# Fitting a nanobody to a DUF1643 domain-containing protein

The site on this bacterial DUF1643 domain-containing protein poses a mixed chemical problem. Its helices offer nonpolar side chains to be covered, while the adjoining loops expose a negatively charged glutamate and backbone groups that need hydrogen-bond partners.

Target sequence: MIKDAIFSPCGQYRYSLSRVWDESKPYALFIGLNPSYADAENDDRTLSRCISFAKNWGYGGVYMANLFAFVHTQRHEMMKAPDPIGIDNDSHLIRLIAGAGLVVAAWGNEGRHLKRSAVVRQLLPETTMCFVLNATGEPKHPLYMKNDSVLIPLS

Starting nanobody: EVQLVESGGGLVQPGGSLRLSCAASGFTISSYAMHWVRQAPGKGLEWIGRISKEGSTKYAPSLKSLVTISRDNSKNTLYLQMNSLRAEDTATYYCVRERSEPGPGAMSHWGQGTTVTVSS

The two are predicted to dock like this:
Amino acid sequence: MIKDAIFSPCGQYRYSLSRVWDESKPYALFIGLNPSYADAENDDRTLSRCISFAKNWGYGGVYMANLFAFVHTQRHEMMKAPDPIGIDNDSHLIRLIAGAGLVVAAWGNEGRHLKRSAVVRQLLPETTMCFVLNATGEPKHPLYMKNDSVLIPLS
Amino acid sequence: EVQLVESGGGLVQPGGSLRLSCAASGFTISSYAMHWVRQAPGKGLEWIGRISKEGSTKYAPSLKSLVTISRDNSKNTLYLQMNSLRAEDTATYYCVRERSEPGPGAMSHWGQGTTVTVSS
């Protein structure tokens, strides 16, 4: 399994996190809210869930990206950050979306912070999927979904 | 073979206007969502906007008042009109096609790019 992560030079922003087990197959991209402390060598629960989904769906890898690239395990600390998005985050989102075999929106209700989800939705392909939409219209986070969950169109 | 060929780039003075073209071949342009994306020297990719299959447009908030995406289906050509150009608009501009079905690369078809330089 090939493992990687792209951080800002200061280390405070994580723009991507990846696990690739079959380079001959396309990868699935999950777009969440913000990164926790998972890195190139260490998995967290969300990443482990996304790997299981992507394997079950027949993809060869997972990339993780976020609406906000600021690294913190507590969402309220991320929301207090002067720049929670990160200067290079949109560039990495575009690159990862462009190469993805599947794009899954999964950032939860707090994606509305700074109207960030509304901005990112505009650049997403029409084929973007999610698990389920919350009453707010925001896509649900993958941690709360069953292993046999199916995807629906985001729009 | 799907091809996208951008043209219309060049040197322009600040405050000027420029229209970029993207000639499409090997597919019908109105059957796909199309994007404009740019990359300034030494910087990452920046999304400018898109036009849907139905012709509706969306733009990056910072560029919304400065750019217009259109197409001419009879010429199979996508356009980007840029106004009030500034030095920060110096970049290579790419025309991009979305894939219409799930598969490798959601935006797998890119043109070669056309370079715009804004300098006095």

All structures and binding changes here are computed by a model that assesses predicted interfaces, and none is measured. Numbering runs sequentially along each chain, not by an antibody scheme.

At the start, the binder's framework residues L45, W47 and P61 lie against the target's helices. Its CDR3 loop makes backbone hydrogen bonds with target A98 and A100, while CDR2 sits near target Q122 and E126.

## Step 1: G103H

Is binding to the target preserved in the G103H variant?

Prediction: No, it is greatly reduced. Binder G103, in CDR3, only brushes target A100 and G101, yet with histidine the model cannot place the binder reliably. The loop may need glycine's small size or backbone freedom. The starting design remains the running best.

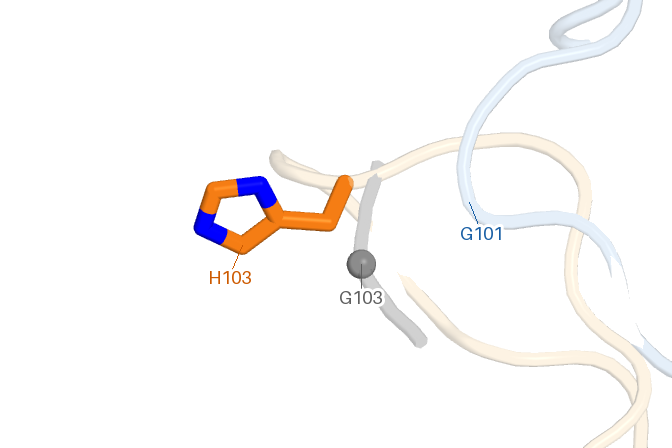
G103H beside target G101, with the old side chain in gray, the new one in orange and target residues in blue. Each close-up shows one of several predicted models, with close polar atoms joined by dashes; the text goes by what most predictions agree on, which may be fewer bonds.

## Step 2: K58T

Does K58T cost anything in binding?

Prediction: Yes, a great deal. Binder K58, in CDR2, rests against target Q122, and the threonine variant has no dependable bound arrangement. A short, branched side chain probably cannot replace the packing offered by lysine's long hydrocarbon stem. The mutation is dropped.

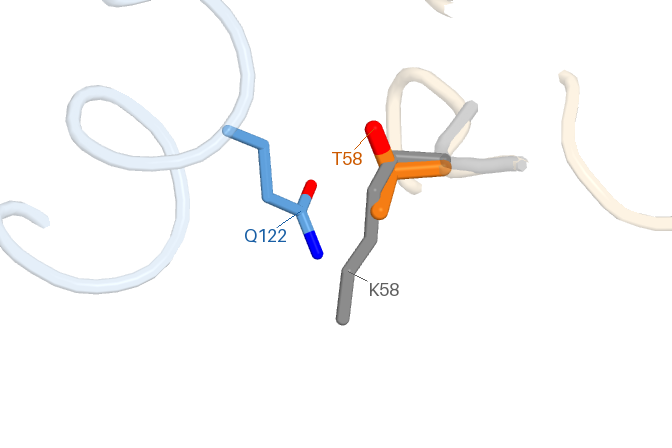
K58T with target Q122.

## Step 3: A33G

What effect does A33G have on affinity for the target?

Prediction: Affinity decreases. Binder A33, in CDR1, grazes target E126, and without its methyl group the binder's placement becomes uncertain. Glycine may loosen the loop or remove a small supporting surface. Alanine stays.

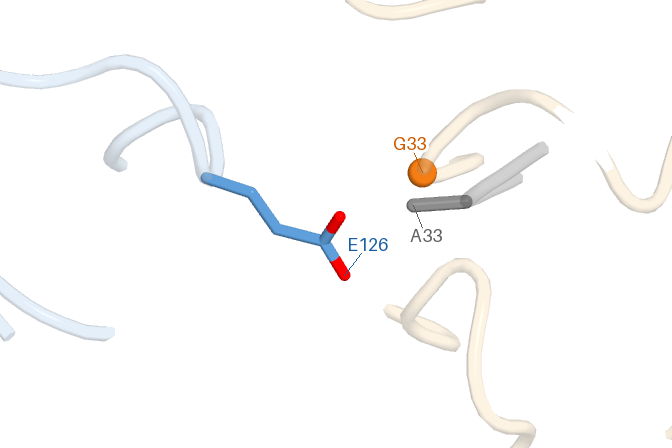
A33G near target E126.

## Step 4: R99N

Does the R99N variant preserve binding?

Prediction: Binding is preserved and greatly improved. At this CDR3 position, arginine and asparagine alike only skim target T127. Elsewhere, binder L45 gains packing against target S91, and binder G105 loses its backbone hydrogen bond to target A100. These shifts do not readily explain so large a gain, though a shorter, neutral residue might suit the loop's shape. The R99N variant becomes the running best.

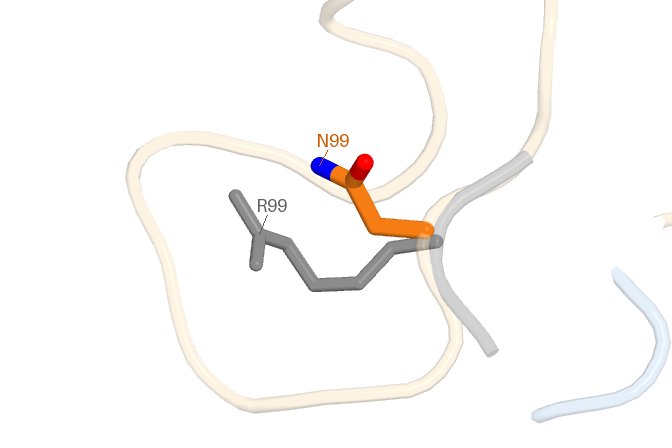
R99N, with no target residue close enough to be drawn.

## Step 5: E98D

Is there a binding cost to E98D?

Prediction: Yes, a large one. Binder E98, in CDR3, lies against target P125 and hydrogen-bonds to the backbone of target E126, despite their like charges. Aspartate keeps both contacts, adds packing on target E126 and avoids the close approach of charges.

Other contacts appear nearby, but hydrogen bonds from binder R50 to target L124 and from binder A106 to target A98 disappear. Reaching the same backbone with a shorter side chain may pull the surrounding interface out of line. Glutamate is retained.

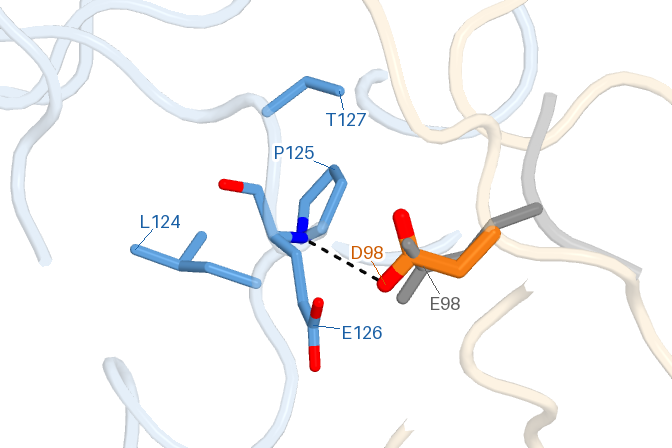
E98D with target L124, P125, E126 and T127.

## Step 6: S108I

How does S108I affect affinity?

Prediction: Affinity decreases sharply. Binder S108, in CDR3, hardly reaches target A98, whereas isoleucine packs against target I97 and A98. Binder P102 also meets target T127, and binder G103 gains a backbone hydrogen bond with target G101. The contacts leave the loss unexplained, a reminder that added packing need not improve a design. The mutation is discarded.

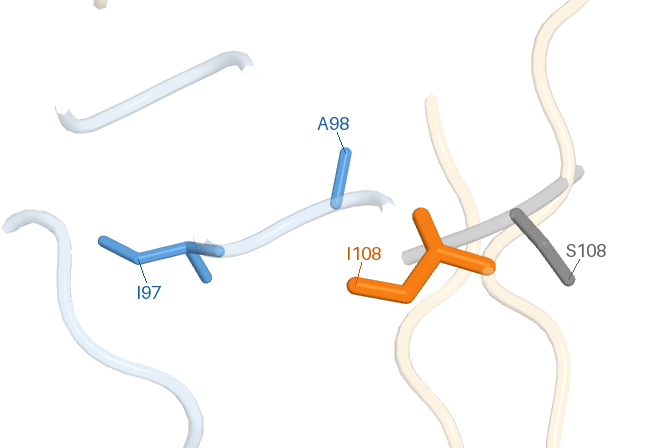
S108I beside target I97 and A98.

## Step 7: G103Q

Is binding maintained with G103Q?

Prediction: No, it falls steeply. In the running best, binder G103 lightly touches target P26 and G101, and glutamine leaves the model without a trustworthy complex. Histidine fares similarly, suggesting that the difficulty lies in adding a side chain to this part of CDR3. Glycine stays.

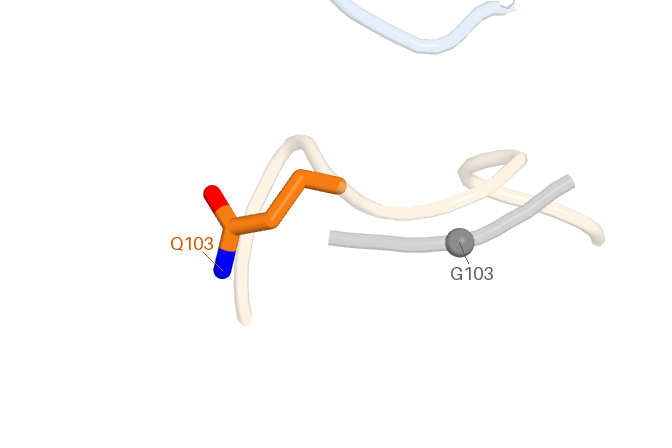
G103Q, with no target residue near enough to be shown.

## Step 8: A106G

Does A106G sacrifice any binding?

Prediction: Yes, much of it. Binder A106, in CDR3, makes backbone hydrogen bonds with target A98 and A100 and packs against target P125. Glycine merely grazes target A98, G99 and A100.

Binder M107 takes over the bond to target A100, while binder R50 and P61 lose contacts with target L124 and V119, respectively. Alanine's methyl probably helps seat the loop and hold its backbone in a bonding shape. The running best is unchanged.

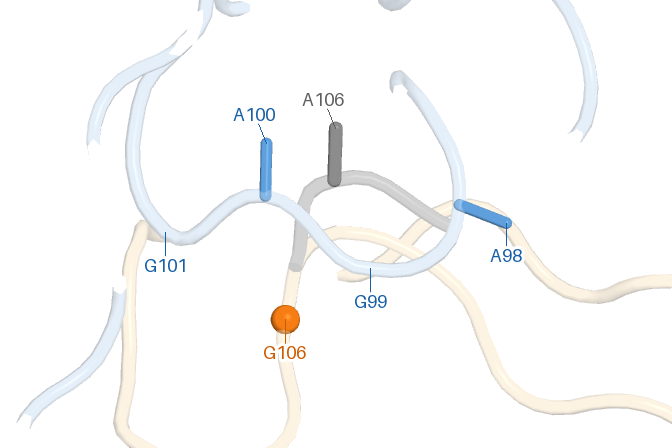
A106G with target A98, G99, A100 and G101, the old binder laid onto the new pose.

## Step 9: G105Y

What does G105Y do to affinity?

Prediction: Affinity drops greatly. Binder G105, in CDR3, passes lightly over target residues A98 to G101, and the tyrosine variant cannot be positioned with confidence. This stretch of alanines and glycines may offer no pocket for a ring, or the binder's loop may need glycine's flexibility. The mutation is dropped.

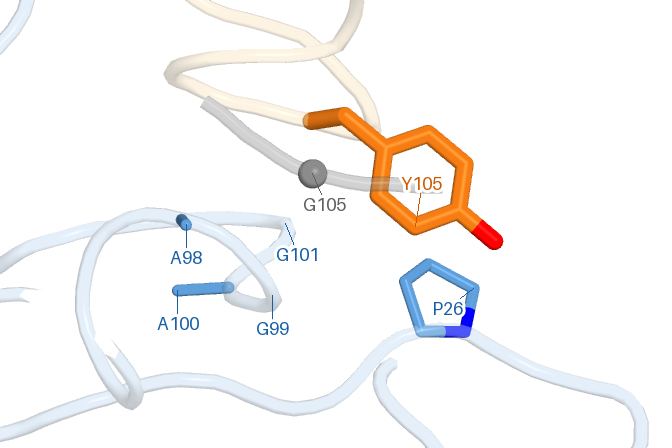
G105Y with target P26, A98, G99, A100 and G101.

## Step 10: E54N

Is binding preserved in the E54N variant?

Prediction: Yes, essentially preserved. Binder E54, in CDR2, holds a negative charge near target E126, while neutral asparagine makes no lasting target contact. Binder A33, P102 and G103 gain contacts, and binder L45 loses its packing on target S91. Removing the like charge brings no clear benefit, perhaps because water already screens it. E54N is not carried forward.

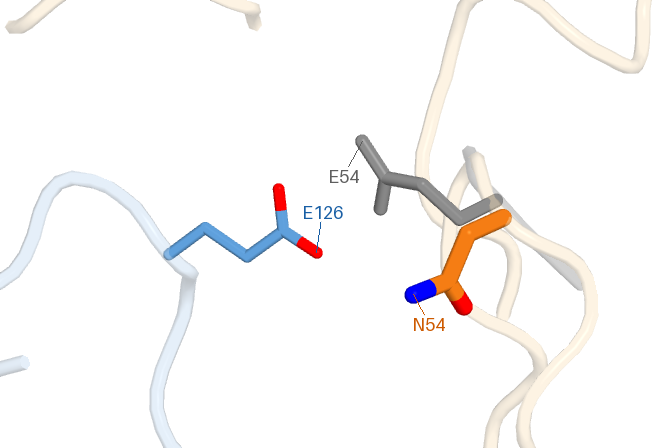
E54N near target E126.

## Step 11: K58F

Does K58F cost anything in binding?

Prediction: No, it gains binding. Phenylalanine, like lysine, lies against target Q122. Binder A33 gains packing on target E126, while binder L45 loses its packing on target S91 and binder R50 its hydrogen bond to target L124.

Together with K58T, this suggests that the position needs reach and nonpolar surface, which a flat ring may present to glutamine better than a flexible chain does. K58F joins R99N in the running best.

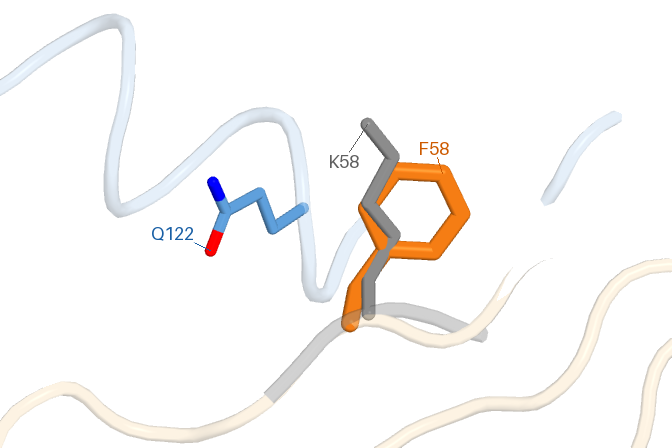
K58F with target Q122.

## Step 12: E101Y

How does affinity respond to E101Y?

Prediction: It decreases greatly. Both glutamate and tyrosine at this CDR3 position make only glancing contact with target T127, and binder M107 gains packing on target I97. The contacts do not account for the loss, although an effect on loop shape or charge is possible. Glutamate is kept.

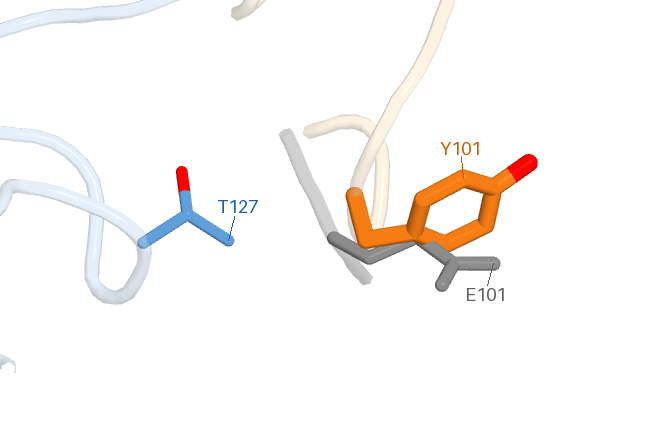
E101Y near target T127.

## Step 13: G105L

Does binding hold in the G105L variant?

Prediction: No, it is reduced. Leucine turns glycine's light touch into packing against target G99, and binder M107 and W110 also gain packing. However, binder A106 and M107 lose their backbone hydrogen bonds to target A98, and binder L45 comes away from target I94. As with tyrosine, bulk here seems to disturb how the loop sits. Glycine stays.

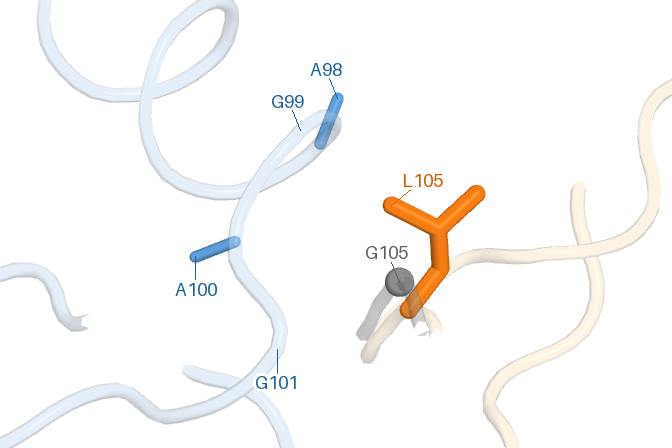
G105L with target A98, G99, A100 and G101.

## Step 14: P104S

Does P104S carry a binding penalty?

Prediction: No, binding holds about level. Binder P104, in CDR3, skims target P26, G99, A100 and G101, and serine still brushes the last two. Proline's rigid ring therefore appears dispensable here, at least when a small residue replaces it. The mutation is not adopted.

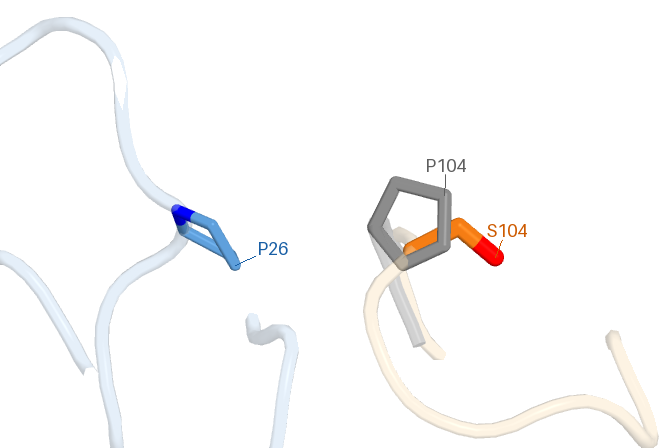
P104S near target P26.

## Step 15: A106W

What is the effect of A106W on affinity?

Prediction: Affinity decreases sharply. Binder A106 fits against target P125 while its backbone bonds to target A98 and A100, but with tryptophan no convincing complex emerges. Since glycine also fares poorly, the space seems to suit a methyl group and to be too tight for a bulky ring system. Alanine remains.

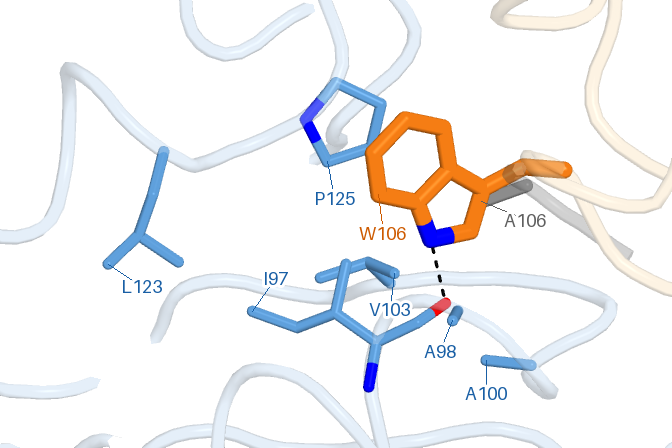
A106W among target I97, A98, A100, V103, L123 and P125.

## The resulting design

The overall best is R99N+K58F, which has a confidently modelled interface and is predicted to bind far better than the starting nanobody.

Final sequence: EVQLVESGGGLVQPGGSLRLSCAASGFTISSYAMHWVRQAPGKGLEWIGRISKEGSTFYAPSLKSLVTISRDNSKNTLYLQMNSLRAEDTATYYCVRENSEPGPGAMSHWGQGTTVTVSS

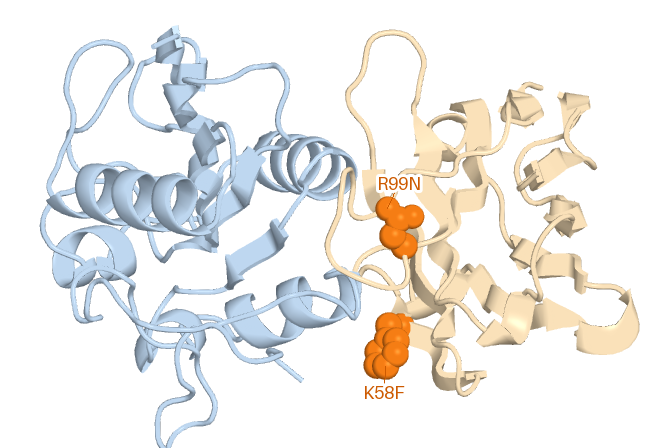
The whole final complex, with the target in pale blue, the binder in pale orange and the side chains of R99N+K58F as orange spheres.

## What this target wants from a binder

The predictions favor a CDR3 that meets the target backbone to backbone. In the final model, binder A106 bonds to target A98 and A100, binder M107 to target A98, and binder G103 to target G101. Among the residues tried, alanine is preferred at binder position 106, glycine at 103 and 105, and asparagine at 99, while 104 tolerates serine.

Against the helices, the predictions favor broad nonpolar surfaces, with phenylalanine at binder position 58 covering target Q122. Binder L45, W47 and P61 together cover target I94, R95, V119, Q122 and L123, though no step tests these framework positions.

Near target E126, the model prefers glutamate to aspartate at binder position 98, and neutralizing binder E54 makes little difference. Binder R50 and K53, also untested, form salt bridges to target E126 in the final complex.

On the binder, the predictions argue against bulk at 103, 105 and 106, glycine at 33 or 106, threonine at 58, tyrosine at 101 and isoleucine at 108. Extra packing is not expected to help when it comes at the expense of backbone hydrogen bonds to target A98.